# Mutating a helical minibinder against the ferric uptake regulation protein

The starting design is a 64-residue minibinder with two helices joined by an acidic loop, both resting against the ferric uptake regulation protein from Bacillota.

Target sequence: MDLKEMRKLLIDNKYKITKQREILFTILDKNQGNHLSPEELHLLANKVDKDLGIATVYRTLVIFDKLNIVHKLDFDDNRYRYEIIRDDDSHQHHHLLCKKCGKIIEVKEDYLENLENLIETKYKFKITNHDLKFYGVCSDCYVSDEKK

Starting design: SEERRRRLRESIMFQFRILMKILREAAEEEDEDEDDEKDREEFFEMLREFARRLMRLVRKFLSQ

This is the structural model for those sequences.
């Protein structure tokens, strides 16, 4: 999704296009893969516009989530993260969280198709989405632990 | 675990400070435009989401 598409979504849903909302979209777009928190987004936005408040960040992220402009990601570290939804990325992504260093690794492969088929068959339930996170220790961290 | 309880307490305090900052900024912006019902709905939706997150943290803390 690009800036023109974002503007169209806002207009079509009767939201205002503001310079501050465009700044936030642009920062999110430039930081794809970094999974920004609202606070990190606010810090980056303040480098461009010092008057951009944290309330504006949260309000904009709620709108972007509602319009499917962003993914809202919950990594169970008590902070949501956000990233732009890409059209060419129609598969659901999984995330690995290192409990030791906090690294987030994106798993690009969709290994869940067989599991989803089994669940749909067994429970007669239509799965429309899932959110899967694994918690553990990344290779850098567990190699260090094993030397002990 | 005292460490987990301490981390949860710190997260709750952080979220509370952010909430207070949001409310202060909203009171200051409120409002040039008398913008419309949609802007008000956006703001309350944001507050509900924030409250939901804060309550989840508090429940985790109390279960420790």
């Amino acid at each position: 999704m690009d800036l023109k598409e974002m503007r169209k979504l806002l207009i079509d849903n009767k939201y205002k296009i503001t310079k501050q909302r465009e700044i936030l979209f642009t920062i999110l777009d430039k930081n794809q893969g970094n999974h920004l928190s609202p606070e990190e987004l606010h810090l980056l936005a303040n480098k461009v516009d010092k008057d951009l408040g944290i309330a504006t960040v949260y309000r904009t992220l709620v709108i972007f989530d509602k319009l499917n402009i962003v993914h809202k990601l919950d990594f169970d570290d008590n902070r949501y993260r956000y990233e732009i939804i890409r059209d060419d990325d129609s598969h659901q992504h999984h995330h690995l969280l290192c409990k030791k260093c906090g690294k987030i690794i994106e798993v690009k492969e969709d290994y869940l198709e067989n599991l989803e088929n089994l669940i749909e068959t067994k429970y007669k339930f239509k799965i429309t989405n899932h959110d899967l996170k694994f918690y553990g220790v990344c290779s850098d961290c567990y190699v260090s632990d094993e030397k002990k | 675990s005292e460490e987990r309880r301490r981390r949860l307490r710190e997260s709750i305090m952080f979220q509370f400070r952010i909430l207070m900052k949001i409310l202060r900024e909203a009171a200051e912006e409120e409002d040039e435009d008398e913008d419309d019902e949609k802007d008000r709905e956006e703001f309350f939706e944001m507050l509900r989401e924030f409250a939901r997150r804060l309550m989840r943290l508090v429940r985790k803390f109390l279960s420790q």

The binder's first helix lies along target Gly53, Ile54, Ala55 and Tyr58. Its second runs from target Tyr15 and Lys16, across Tyr58 and Val62, to Asn78 and Tyr80. All structures and outcomes here are computed, with each predicted complex judged at its interface; none is measured. Each trial is compared with the working design, the best so far.

## Trial 1: Glu25Leu

Binder Glu25, in the first helix, touches target Gly53 and Ala55 and hydrogen-bonds to the backbone of Ile54 and Ala55. With leucine here, predicted affinity decreases. The model cannot place the mutant reliably, but a hydrocarbon side chain cannot accept those hydrogen bonds, which may explain the loss.

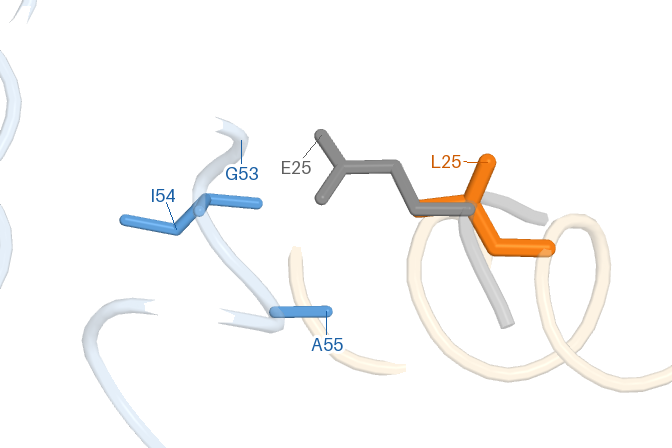
Binder Glu25Leu beside target Gly53, Ile54 and Ala55, with the old side chain gray, the new one orange and target residues blue. Each close-up shows one of several predicted models, with close polar atoms joined by dashes; a bond that most other predictions lack is treated as absent in the text.

## Trial 2: Glu25Tyr

Tyrosine replaces the same backbone-bonded glutamate, and the design is predicted to bind worse. Its pose is again uncertain. An uncharged hydroxyl on a bulky ring is probably a poor substitute for a carboxylate.

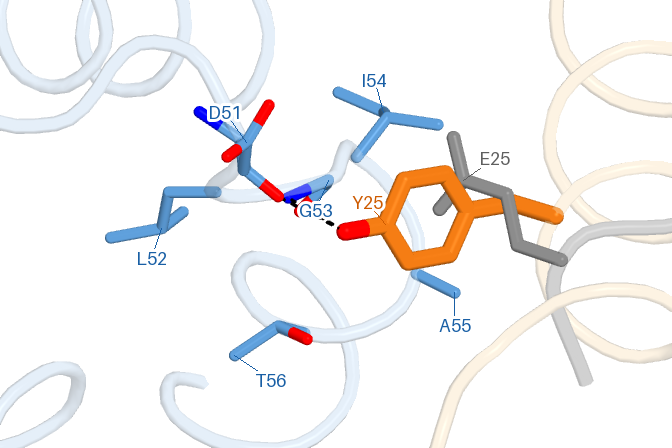
Binder Glu25Tyr with target residues Asp51 through Thr56.

## Trial 3: Glu25Trp

Tryptophan takes the place of binder Glu25 beside target Ile54 and Ala55. The mutant is far less likely to bind, by the model, and no dependable pose emerges. The large indole presumably combines crowding with the loss of the carboxylate's hydrogen bonds.

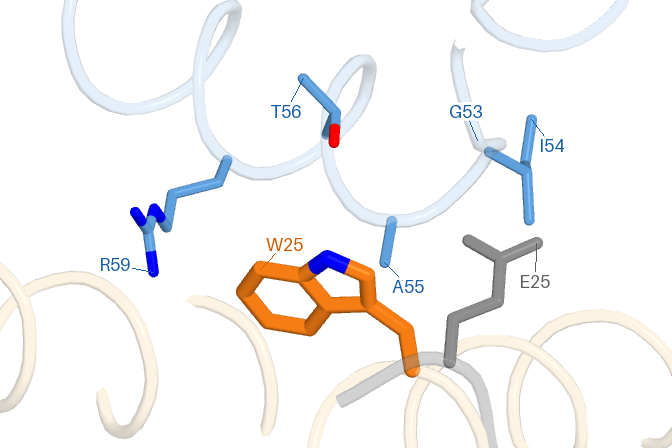
Binder Glu25Trp with target Gly53, Ile54, Ala55, Thr56 and Arg59.

## Trial 4: Lys38Glu

Binder Lys38, in the second helix, hydrogen-bonds to the backbone of target Asn13 and rests against Lys14 and Tyr15. Reversing its charge leaves predicted affinity about the same. The glutamate keeps only the Tyr15 contact, while binder Glu42 gains a hydrogen bond to that tyrosine, perhaps in compensation. Lys38 stays.

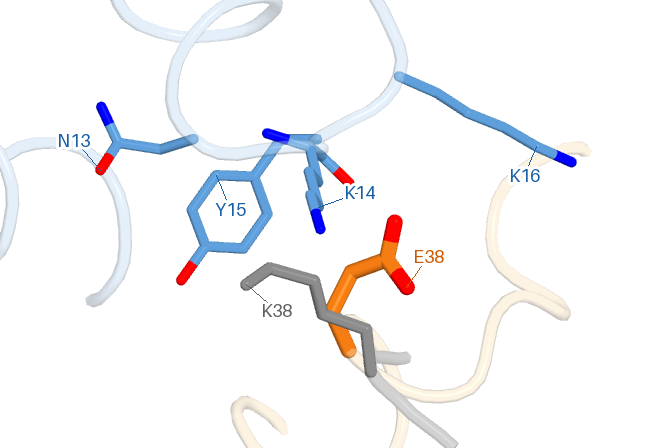
Binder Lys38Glu near target Asn13, Lys14, Tyr15 and Lys16.

## Trial 5: Glu42Leu

Binder Glu42, in the second helix, lies against target Tyr15 and Ile63 and forms a salt bridge with Arg21. Leucine is predicted to boost binding greatly, and the mutation enters the working design.

Leu42 settles against target Val62 and Lys66. Binder Ile18 trades target Tyr58 for target Glu39, binder Ile22 reaches target Ile54, and binder Glu49 loses its salt bridge with target Lys72. Leucine probably suits the nonpolar surface of the valine and the lysine's carbon chain, and avoids the cost of partly burying a charge.

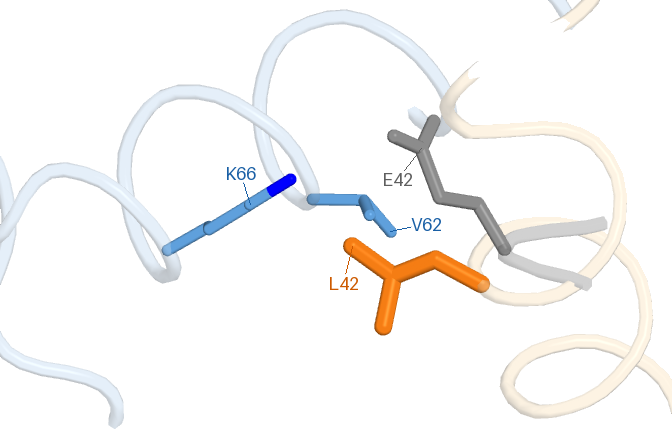
Binder Glu42Leu beside target Val62 and Lys66, with the old binder overlaid on the new pose.

## Trial 6: Arg53Thr

In the updated working design, binder Arg53 on the second helix forms a salt bridge with target Asp74, shares a backbone hydrogen bond with Asn78, and lies against Asn78 and Tyr80. With threonine, the modelled interface deteriorates sharply. Thr53 only grazes target Asn78 and Tyr80, apparently lacking the reach and charge to engage this loop.

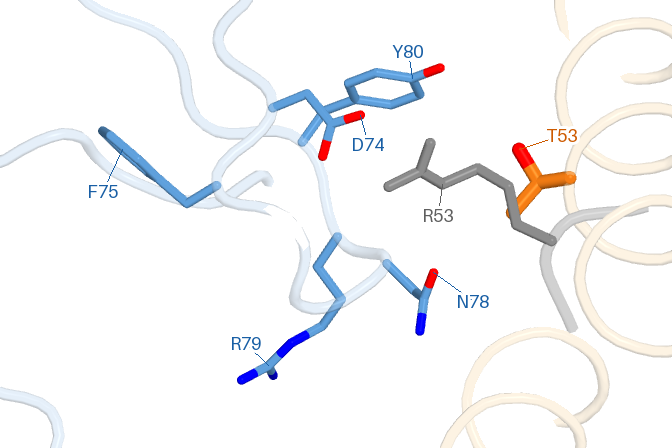
Binder Arg53Thr with target Asp74, Phe75, Asn78, Arg79 and Tyr80.

## Trial 7: Asp33Glu

Binder Asp33, in the connecting loop, now just brushes target Lys16. Lengthening it to glutamate has no clear effect on predicted binding. Glu33 finds no lasting partner on the target, suggesting a peripheral position, and the mutation is not kept.

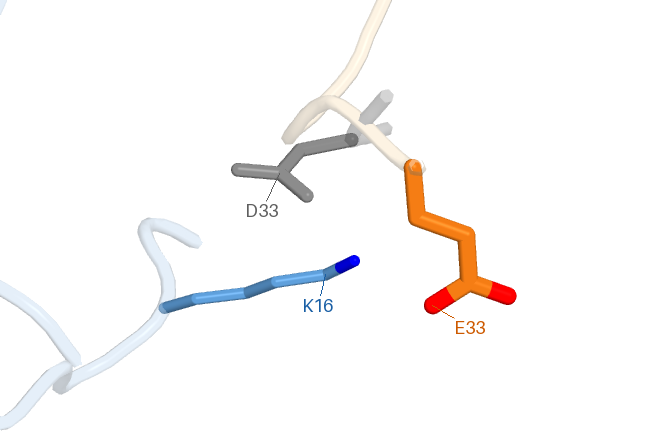
Binder Asp33Glu and target Lys16.

## Trial 8: Asp39Glu

Binder Asp39, in the second helix, touches and hydrogen-bonds to target Tyr15 and pairs with Lys66. With glutamate, predicted affinity increases, and the working design now carries Asp39Glu + Glu42Leu.

Binder Glu39 lies against target Tyr15 and Ile63 and forms a salt bridge with Arg21, the same contacts that binder Glu42 makes in the starting design. Binder Ile18 also regains target Tyr58. The extra methylene likely lets the acid pair with the arginine while packing more closely.

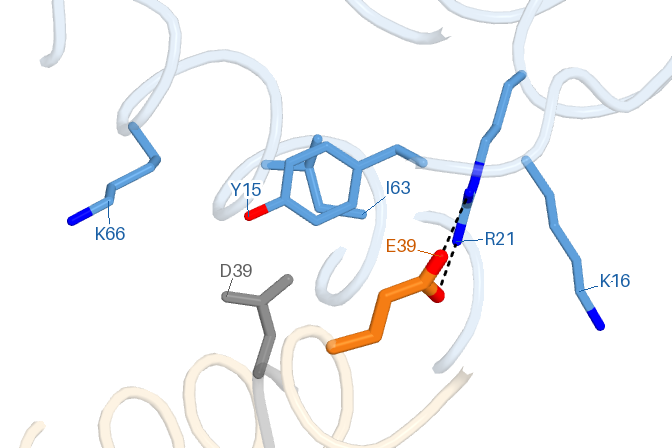
Binder Asp39Glu among target Tyr15, Lys16, Arg21, Ile63 and Lys66.

## Trial 9: Gln15Asn

Binder Gln15, in the first helix, makes glancing contact with target Asn78 and Arg79. The shorter asparagine is predicted to bind about as well. It holds no consistent target contact, so the original touch probably contributes little. Gln15 stays.

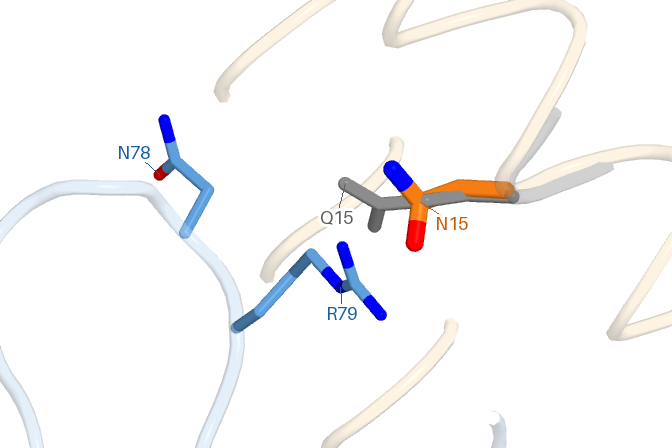
Binder Gln15Asn near target Asn78 and Arg79.

## Trial 10: Arg53Tyr

Binder Arg53 now pairs with target Asp74, lies against Asn78 and Tyr80, and hydrogen-bonds to Tyr80. Tyrosine is predicted to diminish binding severely. The ring touches only target Asn78, which suggests that bulk and a hydroxyl cannot replace the charged guanidinium group.

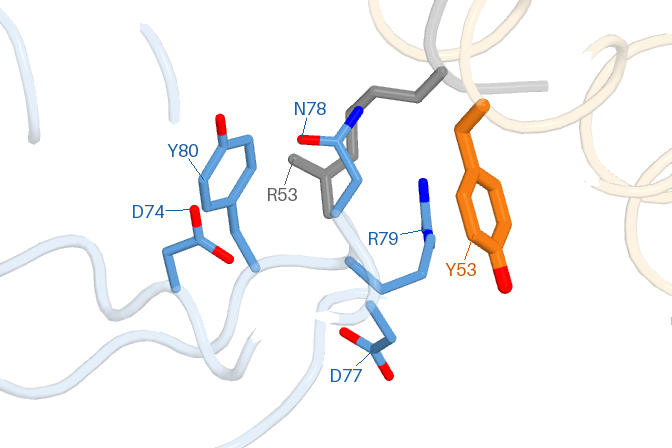
Binder Arg53Tyr with target Asp74, Asp77, Asn78, Arg79 and Tyr80.

## Trial 11: Ile22Tyr

Binder Ile22, in the first helix, nestles against target Ile54, Ala55 and Tyr58. With tyrosine, the design is predicted to bind much worse. Tyr22 keeps target Ala55 and Tyr58 but loses Ile54, and binder Glu39 parts from target Tyr15 and Ile63. The ring seems too large for this site, disturbing the fit of the second helix too.

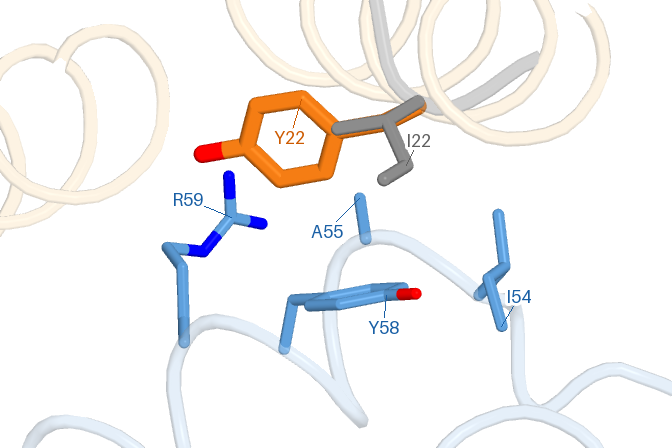
Binder Ile22Tyr with target Ile54, Ala55, Tyr58 and Arg59.

## Trial 12: Arg53Leu

Leucine replaces the binder arginine that links target Asp74, Asn78 and Tyr80. Predicted affinity decreases steeply. Leu53 scarcely reaches target Asn78, and binder Glu39 loses target Tyr15 and Ile63. A nonpolar side chain appears ill suited to this polar loop.

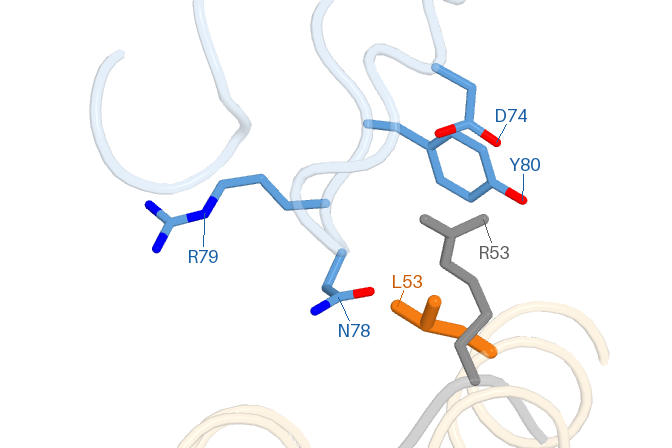
Binder Arg53Leu with target Asp74, Asn78, Arg79 and Tyr80.

## Trial 13: Arg53Val

Binder Arg53, with its salt bridge to target Asp74 and hydrogen bond to Tyr80, becomes valine. By the model, this design is much less likely to bind. Val53 touches target Tyr80 but makes neither polar bond. Threonine, tyrosine, leucine and valine all lack the positive charge, making the lost salt bridge a plausible common cause.

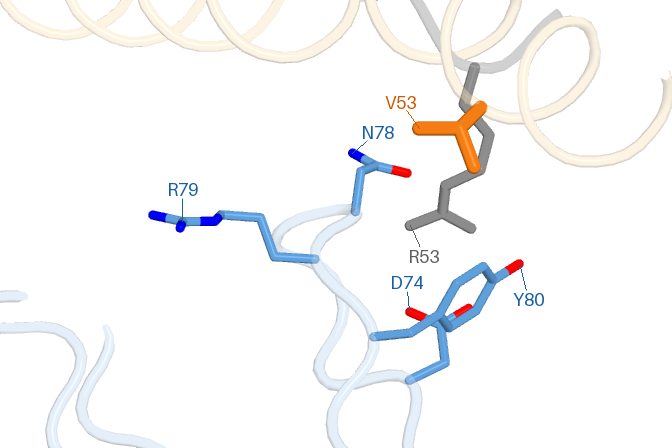
Binder Arg53Val with target Asp74, Asn78, Arg79 and Tyr80.

## Trial 14: Glu25Trp

Tryptophan is tried at binder position 25 with Asp39Glu + Glu42Leu in place, where Glu25 still bonds to the backbone of target Ile54 and Ala55. The mutation is predicted to diminish binding greatly, again leaving the pose unresolved. The gains on the second helix apparently cannot make up for losing this anchor.

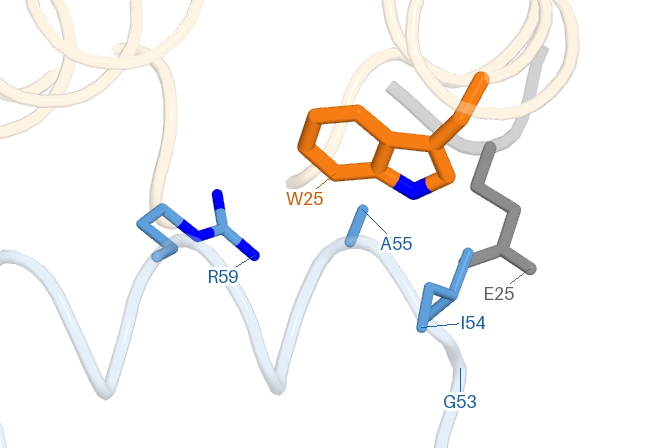
Binder Glu25Trp with target Gly53, Ile54, Ala55 and Arg59.

## Trial 15: Ile18Lys

Binder Ile18, in the first helix, sits against target Glu39 and Tyr58. With lysine, the modelled interface deteriorates. Lys18 forms a salt bridge with target Glu39 but leaves Tyr58, as does binder Phe50, and binder Ile22 loses target Ala55. The new charge pair probably does not repay the lost nonpolar packing.

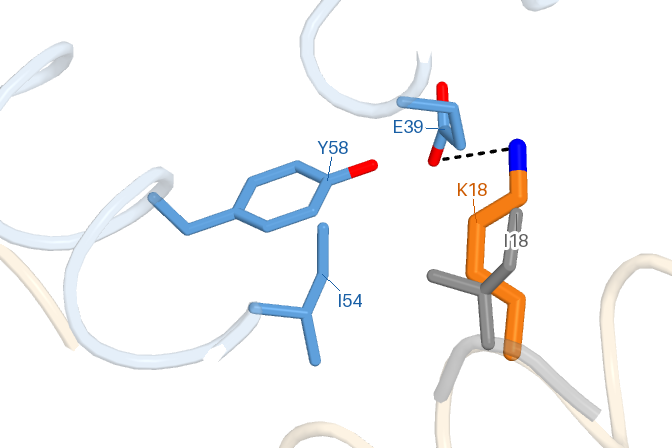
Binder Ile18Lys with target Glu39, Ile54 and Tyr58.

## Trial 16: Glu39Lys

Binder Glu39 contacts target Tyr15 and Ile63 and pairs with Arg21. Reversing its charge is predicted to make binding far worse. Lys39 has no stable target contact, the pose shifts, and binder Leu42 loses target Lys66. Repulsion from target Arg21, Lys16 and Lys66 is a likely reason.

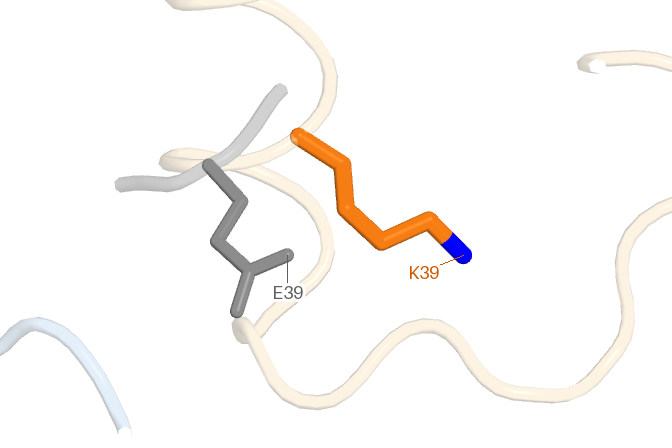
Binder Glu39Lys, with the old binder overlaid on the new pose and no target residue close enough to draw.

## Trial 17: Phe14Leu

Binder Phe14, in the first helix, leans on target Glu39. With leucine, predicted affinity is essentially unchanged. Leu14 makes no persistent target contact, so the ring seems to add little. The mutation is not kept.

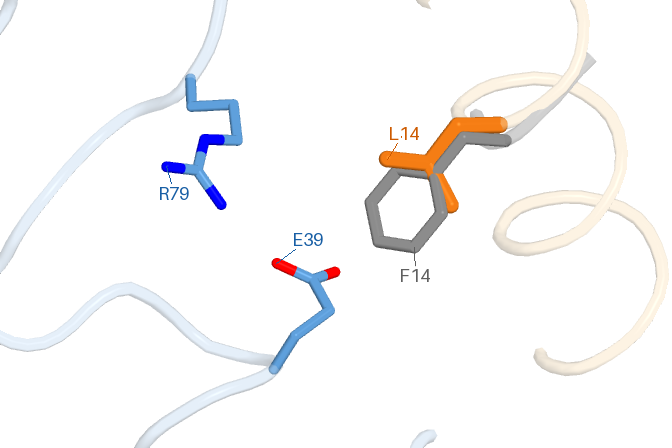
Binder Phe14Leu near target Glu39 and Arg79.

## Trial 18: Ile22Val

Valine shortens binder Ile22, which rests on target Ile54, Ala55 and Tyr58. The modelled interface holds about level. Val22 keeps the same partners, suggesting that a compact, branched side chain is enough here. Ile22 stays.

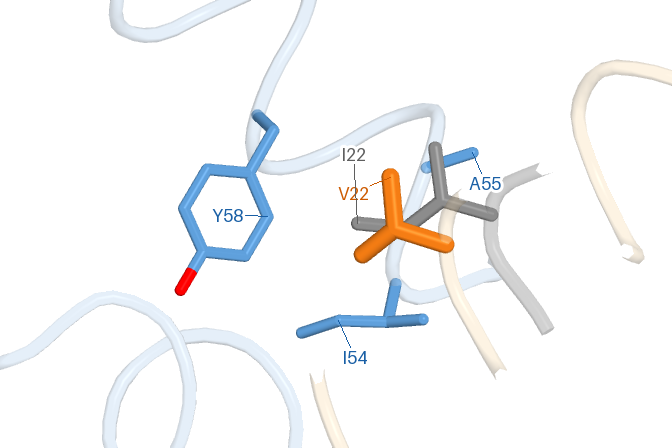
Binder Ile22Val with target Ile54, Ala55 and Tyr58.

## The final design

The best design carries Asp39Glu + Glu42Leu. It is predicted to bind far better than the starting design, and its interface is modelled with confidence.

Final design: SEERRRRLRESIMFQFRILMKILREAAEEEDEDEDDEKERELFFEMLREFARRLMRLVRKFLSQ

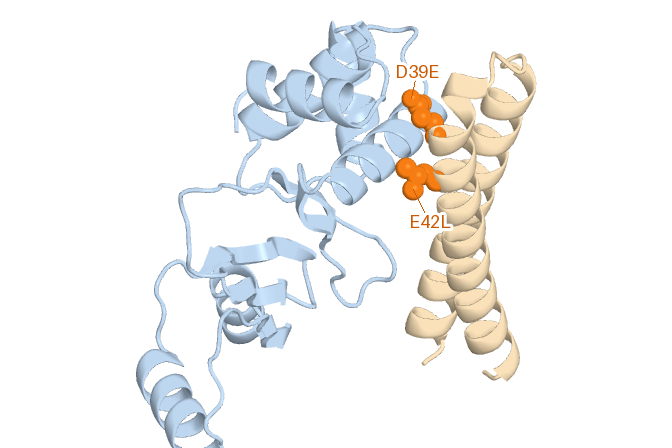
The whole final complex, with the target pale blue, the binder pale orange and the side chains that differ from the start as orange spheres.

## What the predictions favor

The predictions favor a nonpolar center flanked by well-placed charges. At the center, they prefer leucine to glutamate at binder position 42, against target Tyr15, Val62 and Lys66. Around target Tyr58, they favor isoleucine over lysine at binder position 18, and isoleucine or valine over bulky tyrosine at 22. Binder Met46 and Phe50 also cover this tyrosine, but are untested.

Around that center, the model favors glutamate at binder position 25 to bond with the backbone of target Ile54 and Ala55, glutamate at 39 to pair with target Arg21, and arginine at 53 to reach target Asp74 and Tyr80. It disfavors nonpolar or aromatic residues at 25, a positive charge at 39, and uncharged replacements at 53. Binder positions 14, 15, 33 and 38 tolerate the mutations tried, with no predicted gain.